Client: What surface does this binder cover? The target is archaeal intracellular protease 1, and the binder is a 76-residue helical minibinder.

Target: MAKALFVISPGMFRDEELFHTKEELEDAGIETHIASLRKGEFMGRLGGRAVADISVSEAIAANYDVVIFVGGPGVTQHGLPENPAVLKLAKDANSKCKVLAAICAGPKILAAAGVVKGKKVTVFPDEGYIALIKKMGGNYTASHLEVDNKLVTADGPEAAHDFGRKIAELLS

Starting binder: MTREERKEVFFRAVDELYARLKALHRRRPGSEGVYLLLRELYRLDMMAVELIPEGGTEEEKREFRRRVEETLARAQ

Here is the predicted structure of the unmutated complex.
């Protein structure tokens, strides 16, 4: 049975990107876990509640088949792309997981971690986010959902179901 | 305005627009035009989150309101 780790900001994560993706993975029989900058219960932008029972500093990428970076305004607000433990987890997941995934603002973390070089990547279409992807060597495609080998990226909440289904497909 | 009053004003504007655009998206799944409006909505949501802690300048608030109104007009 495949095992997934979601990484959310400690507040203001985008609800659909966590909950719709999680629903698709669980419907496919994938075990899901949630990490954040610290353990706790956090509220998404729309008021949805999620419990992170693992901190990103405790998370071991090799224990998961996929690590999924959830977007939302909390990604930037809480400094996830500048957090050393978050970047280390992204690097480890890139080398050790079957799938690496990020949605909306989440691909900023992958870019900052240096794991997008030469890969097709989408992201929430903000000028700054796109510029960071390109600066770090990613090939921005403007797709709603993008797949490059084991890297899955998506551009926002409306893609969350498709994003989750693609991840589940790759893990099957 | 207080932080709580700013939260109510800015999030209410975005949430009302989101409800309208989500309904359009359900009626016309795959519509590029509706999808572009949802992308603008999400930009406005990020902008609102940035404005709540300190309130922003009058120019920033005016620009936020202008873009909300423009997006709403495009949503009919």
């Amino acid at each position: 049975m495949a095992k997934a780790l979601f990484v959310i900001s400690p507040g203001m994560f985008r609800d659909e990107e966590l909950f719709h993706t999680k629903e698709e993975l669980e419907d496919a029989g994938i075990e899901t876990h949630i990490a954040s900058l610290r353990k706790g219960e956090f509220m998404g932008r729309l008021g949805g509640r999620a419990v992170a029972d693992i901190s990103v500093s405790e998370a071991i990428a090799a224990n998961y088949d996929v690590v999924i970076f959830v977007g939302g305004p909390g990604v930037t607000q809480h400094g996830l792309p500048e957090n050393p433990a978050v970047l280390k987890l992204a690097k480890d997941a890139n080398s050790k997981c079957k799938v690496l995934a990020a949605i909306c603002a989440g691909p900023k973390i992958l870019a900052a971690a240096g794991v997008v070089k030469g890969k097709k990547v989408t992201v929430f279409p903000d000028e700054g986010y796109i510029a960071l992807i390109k600066k770090m060597g990613g090939n921005y495609t403007a797709s709603h959902l993008e797949v490059d080998n084991k890297l899955v990226t998506a551009d926002g909440p409306e893609a969350a179901h498709d994003f989750g289904r693609k991840i589940a497909e790759l893990l099957s | 305005m207080t932080r709580e009053e700013r939260k109510e004003v800015f999030f209410r504007a975005v949430d009302e627009l989101y409800a309208r655009l989500k309904a359009l998206h359900r009626r016309r799944p795959g519509s590029e035009g509706v999808y572009l409006l949802l992308r603008e909505l999400y930009r406005l949501d990020m902008m609102a989150v940035e404005l709540i802690p300190e309130g922003g300048t009058e120019e920033e608030k005016r620009e936020f309101r202008r873009r909300v109104e423009e997006t709403l007009a495009r949503a009919q």

Consultant: It covers a patch of loops and helices. The target offers basic Arg14 and Arg45, acidic Glu16, Asp155 and Glu158, and nonpolar spots at Met12 with Pro73 and at Phe124 with Pro125. All structures and outcomes here are computed rather than measured, so real binding may differ.

Client: The first candidate changes binder Asp45 to Gln. The aspartate, in helix 2, forms salt bridges with target Arg14 and Arg45. Is the variant tighter or looser than the start?

Consultant: Much looser, by prediction, with no reliable bound arrangement. Glutamine can hydrogen bond but has no charge, which suggests that the two arginines need an acidic partner.

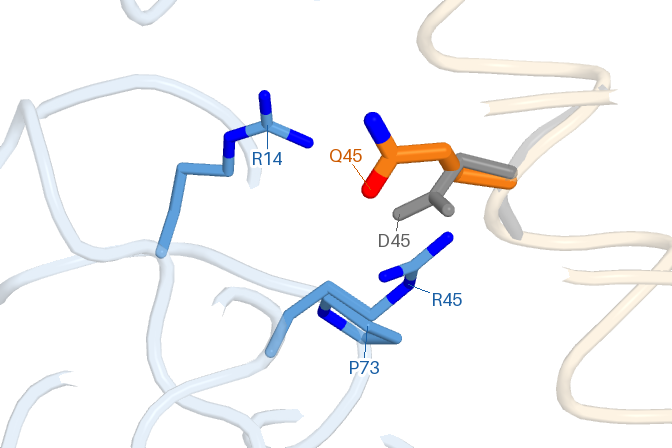
Binder Asp45 to Gln, overlaid on the earlier pose, with the old side chain gray, the new one orange, and target Arg14, Arg45 and Pro73 blue. The close-ups each come from a single predicted structure, whose polar contacts are dashed; a bond that most other predictions lack is treated as absent in the text.

Client: Binder Tyr35 lies against target His144, Asp155 and Glu158, hydrogen bonding to the first two. Does Tyr35 to Lys favour or disfavour the complex?

Consultant: It is predicted to disfavour it. The binder's placement becomes uncertain. Lysine might seem suited to acidic neighbours, but it probably cannot replace the ring's broad surface and hydroxyl.

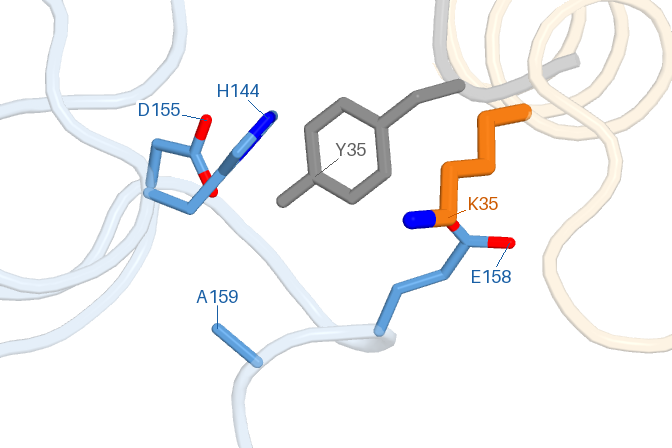
Binder Tyr35 to Lys, beside target His144, Asp155 and Glu158.

Client: Binder Val49 rests on target Met12 and Pro73. Is Val49 to Asn favourable or unfavourable?

Consultant: Strongly unfavourable in the model, which settles on no convincing complex. A polar amide would likely give up water here without finding hydrogen bonds in return.

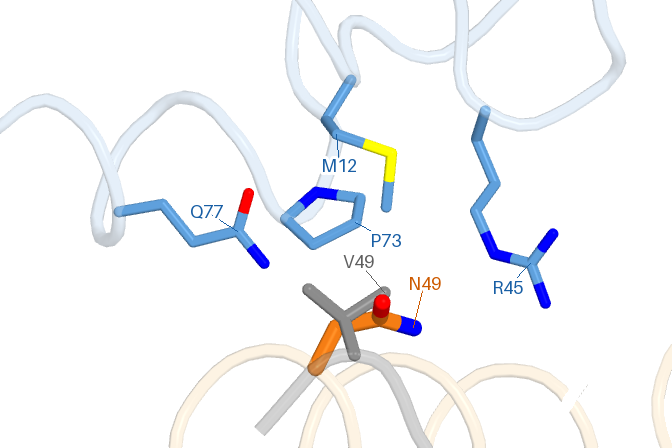
Binder Val49 to Asn, near target Met12, Pro73 and Gln77.

Client: Binder Asp15, in helix 1, forms a salt bridge with target Arg45. How does Asp15 to Phe rank against the running best?

Consultant: The running best, still the start, is expected to bind far more strongly. The variant cannot be placed with confidence, plausibly because a bulky ring replaces half of a charge pair.

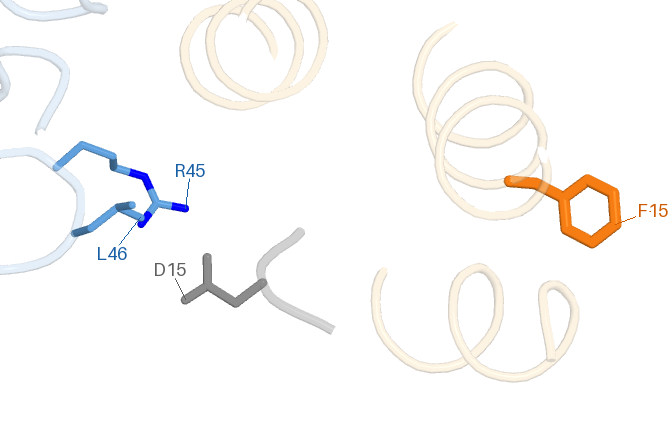
Binder Asp15 to Phe, overlaid on the earlier pose, with target Arg45 and Leu46.

Client: Binder Arg39, in helix 2, touches target Pro125. What is the expected outcome of Arg39 to Met?

Consultant: Greatly improved predicted binding, making this the running best. Methionine contacts both Phe124 and Pro125 of the target, and a nonpolar chain probably suits those rings better. Elsewhere, binder Lys22 gains a salt bridge with target Glu158, while binder Tyr35 loses its hydrogen bond to target His144.

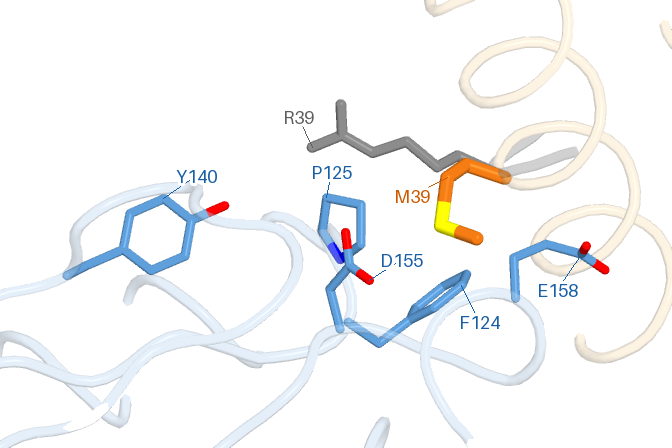
Binder Arg39 to Met, with target Phe124, Pro125, Asp155 and Glu158.

Client: With Met39 carried forward, binder Tyr35 still covers target His144, Asp155 and Glu158 and hydrogen bonds to Asp155. Is Tyr35 to Lys tighter or looser here?

Consultant: Looser, as modelled. The lysine finds no lasting partner, again pointing to the value of the ring. Binder Glu32 loses a hydrogen bond to target His144, and binder Met46 trades target Tyr129 for Gly72.

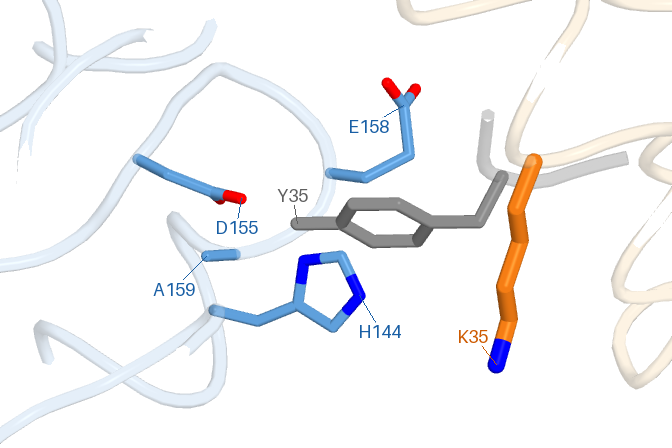
Binder Tyr35 to Lys, with target His144, Asp155, Glu158 and Ala159.

Client: Binder Lys22, in helix 1, pairs with target Glu158. Is complex formation favoured or disfavoured by Lys22 to Arg?

Consultant: Disfavoured, according to the prediction. Arginine keeps the charge but holds no steady contact with the target, so the bridge may depend on lysine's particular reach and smaller tip.

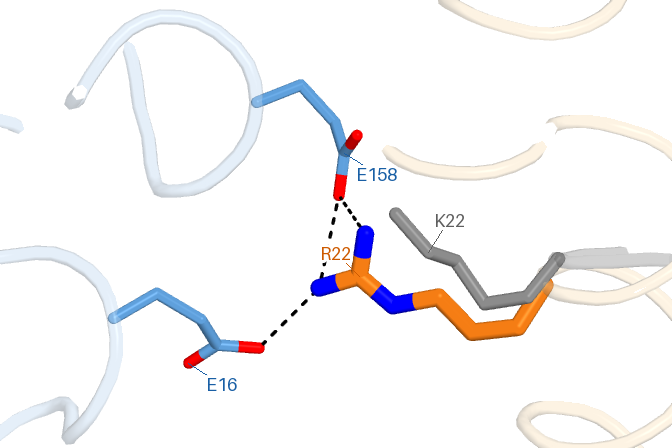
Binder Lys22 to Arg, with target Glu16 and Glu158.

Client: Binder Pro53, in helix 2, has no consistent target contact. Would you call Pro53 to Glu favourable or unfavourable?

Consultant: Favourable for predicted binding, and it joins the running best. The glutamate only grazes target Gln77, which hardly explains the gain. Replacing proline may help the helix by restoring a backbone hydrogen bond donor.

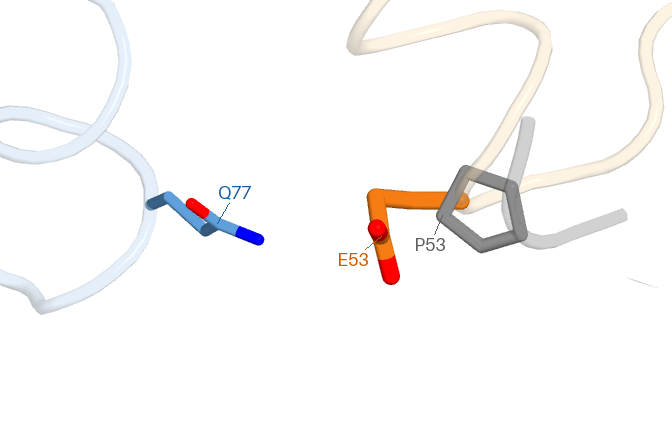
Binder Pro53 to Glu, near target Gln77.

Client: Binder Met39 sits on target Phe124 and Pro125. Which binds more strongly, the running best or the reversal, Met39 to Arg?

Consultant: The running best, by a wide computed margin. Arginine keeps target Pro125 and bridges to Asp155, but leaves Phe124. Binder Lys22 loses target Glu158, and binder Tyr35 replaces Glu32 in hydrogen bonding to target His144. The new salt bridge apparently cannot repay the losses.

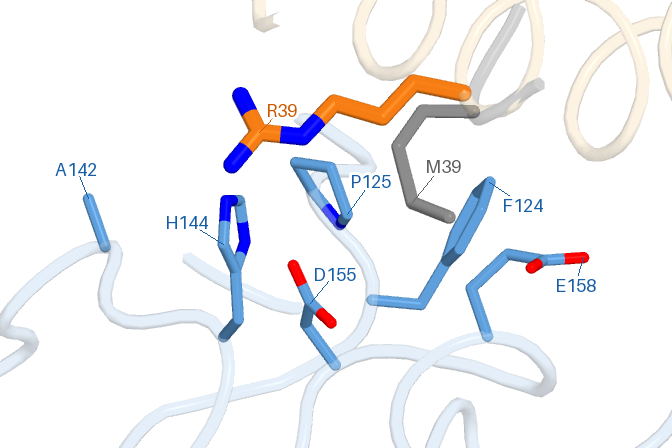
Binder Met39 to Arg, with target Phe124, Pro125, His144 and Asp155.

Client: Binder Leu38, in helix 2, leans on target Glu158. What should I expect from Leu38 to His?

Consultant: Diminished binding is predicted. Histidine still meets Glu158, and binder Val49 picks up target Gln77, but the salt bridge from binder Lys22 disappears. Leucine may help position the glutamate for that bridge.

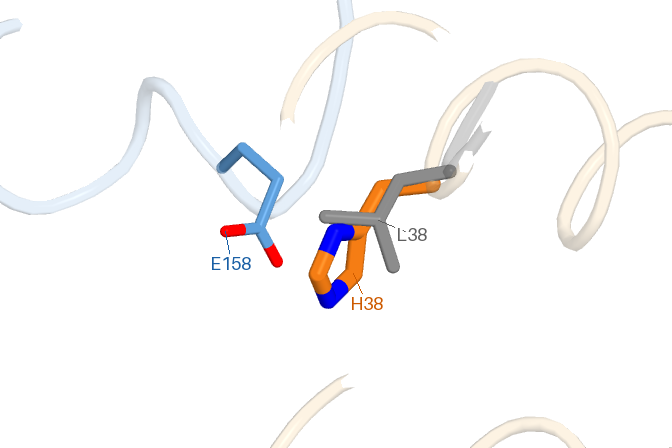
Binder Leu38 to His, beside target Glu158.

Client: Binder Met39 to Ile replaces the side chain lying on target Phe124 and Pro125. Tighter or looser?

Consultant: Neither; predicted affinity is about the same, and methionine stays. Isoleucine touches the same two residues, suggesting that nonpolar coverage matters more here than exact shape.

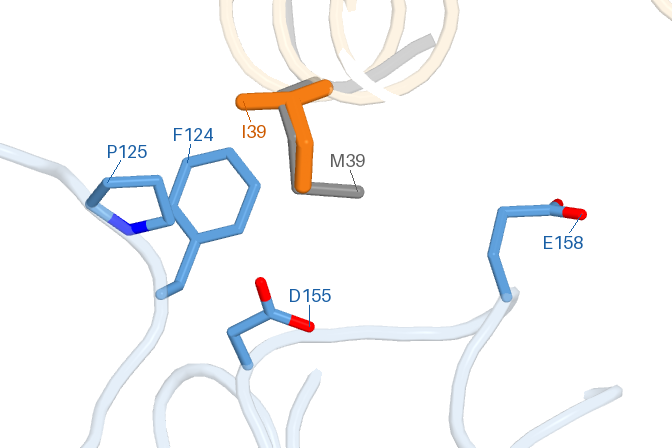
Binder Met39 to Ile, with target Phe124 and Pro125.

Client: Binder Tyr18, in helix 1, hydrogen bonds to target Glu16. Does Tyr18 to Lys favour or disfavour the complex?

Consultant: The model favours it, so Lys18 joins Met39 and Glu53 in the running best. The hydrogen bond becomes a salt bridge, probably a better match for the acid. Binder Tyr42 also gains packing against target Glu158, while binder Met46 loses target Tyr129.

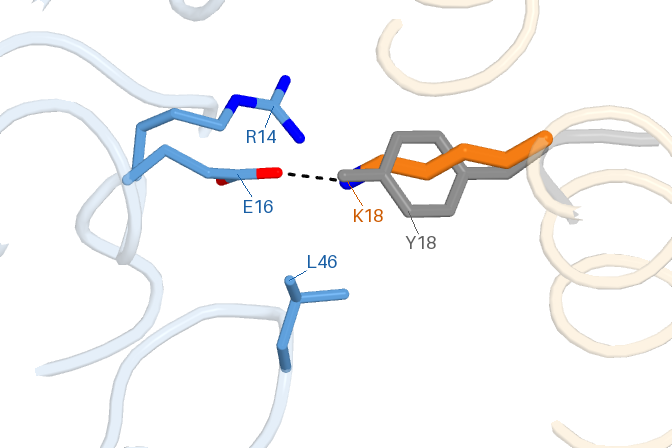
Binder Tyr18 to Lys, with target Arg14, Glu16 and Leu46.

Client: Take binder Leu38 to Tyr, where the leucine contacts target Glu158. Is that substitution favourable or unfavourable?

Consultant: Unfavourable, by prediction. Tyrosine keeps the contact, but Glu158 loses both its bridge to binder Lys22 and its packing with binder Tyr42. The larger ring may disturb these neighbours.

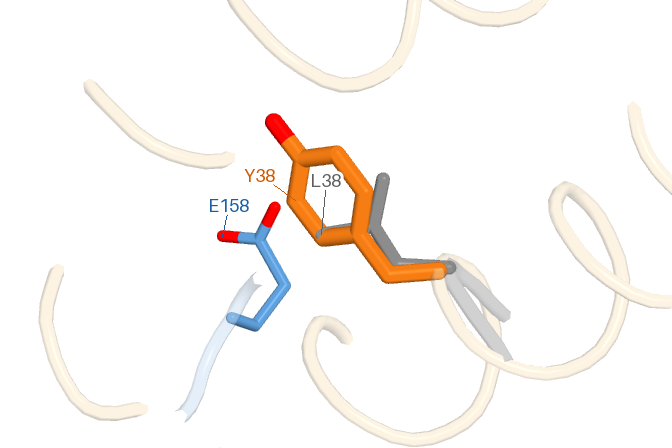
Binder Leu38 to Tyr, beside target Glu158.

Client: Binder Asp15 still pairs with target Arg45. Rank Asp15 to Glu against the running best.

Consultant: The running best is predicted to bind more strongly. Glutamate only brushes the arginine despite having the same charge, so its extra methylene probably puts the carboxylate out of position.

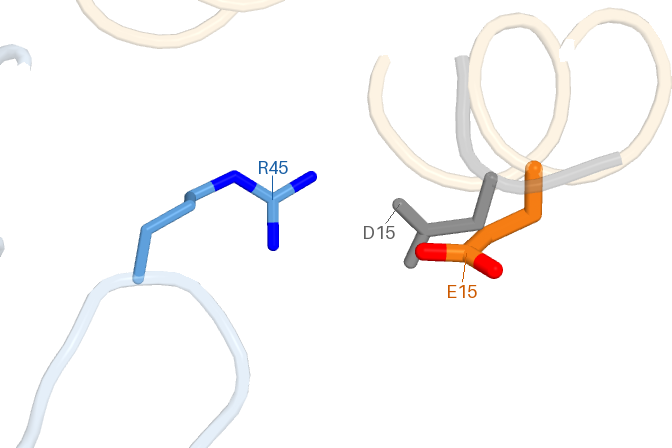
Binder Asp15 to Glu, beside target Arg45.

Client: Binder Arg62, in helix 3, makes no regular contact with the target. What is expected of Arg62 to Glu?

Consultant: Essentially unchanged binding in the model, so arginine stays. Glutamate makes no regular contact either, and the site is probably too distant for the charge reversal to matter.

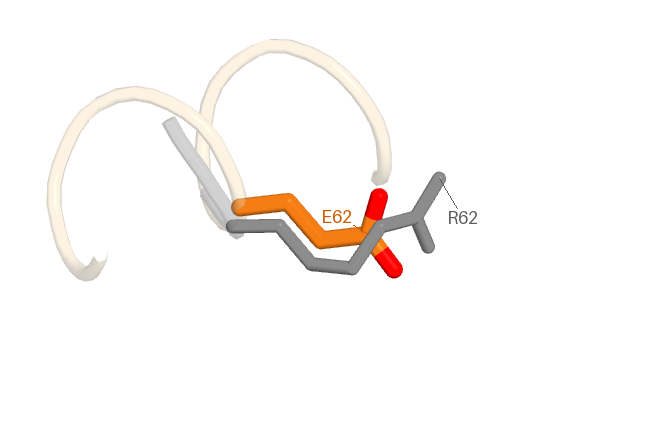
Binder Arg62 to Glu, with no target residue close enough to draw.

Client: With binder Leu38 resting against target Glu158, is the Leu38 to Val candidate tighter or looser?

Consultant: Much looser, as computed. Valine still touches Glu158, but the bridge from binder Lys22 and the packing from binder Tyr42 onto that residue both go, although binder Tyr35 regains its hydrogen bond to target His144. Valine is shorter and less suited to helices, and either could contribute.

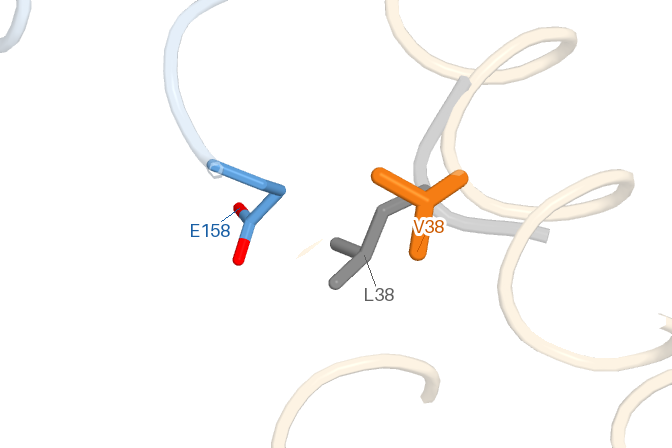
Binder Leu38 to Val, beside target Glu158.

Client: In the running best, binder Val49 contacts target Met12 and Pro73. Is the complex favoured or disfavoured by Val49 to Asn in this setting?

Consultant: Heavily disfavoured in the prediction, with no dependable placement. The gains elsewhere apparently do not make up for a polar group on this nonpolar spot.

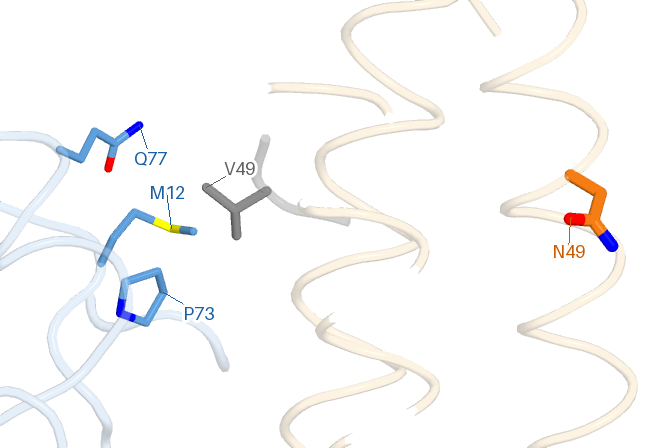
Binder Val49 to Asn, overlaid on the earlier pose, with target Met12, Pro73 and Gln77.

Client: Binder Asp45 bridges target Arg14 and Arg45 here too. Is Asp45 to Gln favourable or unfavourable in this background?

Consultant: Strongly unfavourable for modelled binding. Again no trustworthy complex emerges, which supports the need for a negative charge by those arginines, though glutamine's extra length may also matter.

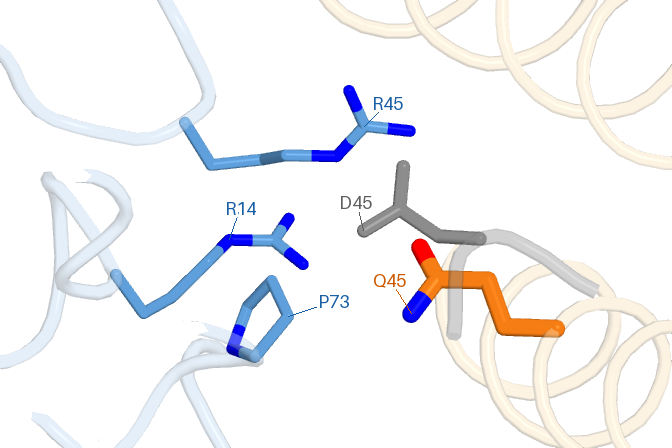
Binder Asp45 to Gln, with target Arg14, Arg45 and Pro73.

Client: Which candidate ranks best overall?

Consultant: The one combining Arg39 to Met, Pro53 to Glu and Tyr18 to Lys. It is predicted to bind far better than the start, and its interface is modelled with confidence.

Its sequence is: MTREERKEVFFRAVDELKARLKALHRRRPGSEGVYLLLMELYRLDMMAVELIEEGGTEEEKREFRRRVEETLARAQ

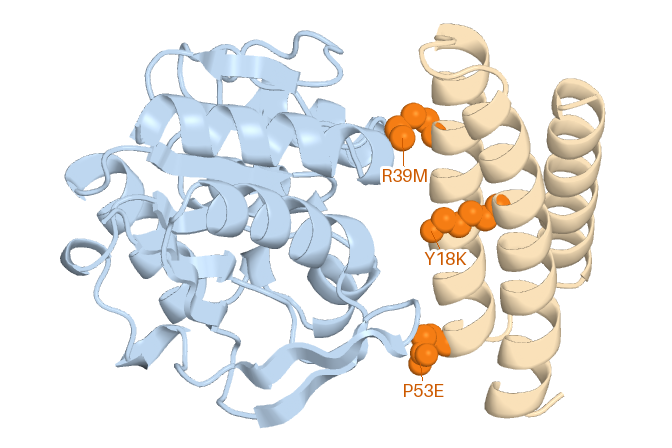
The whole final complex, with the target pale blue, the binder pale orange and the side chains that differ from the start as orange spheres.

Client: So what does this target want from a binder?

Consultant: The predictions favour well-placed opposite charges. Binder Asp45 meets target Arg14 and Arg45, and binder Asp15 also meets target Arg45. Binder Lys18 and Lys22 answer target Glu16 and Glu158, respectively.

They also favour nonpolar side chains on the nonpolar spots: binder Val49 on target Met12 and Pro73, and methionine or isoleucine at binder position 39 on target Phe124 and Pro125. Around target Glu158, they prefer binder Tyr35 and Leu38; every replacement tried for that leucine keeps the direct contact yet loses the Lys22 bridge. Binder Phe11, Tyr42, Arg43 and Met46 also line the interface, though no substitution tests them. At the edge, glutamate is preferred to proline at binder position 53.

The predictions argue against removing the binder's charge at 15 or 45, and against asparagine at 49, arginine at 39, lysine at 35, or histidine, tyrosine and especially valine at 38. Even Asp15 to Glu and Lys22 to Arg weaken predicted binding, so a side chain here seems to need a fitting length and shape as well as a complementary charge.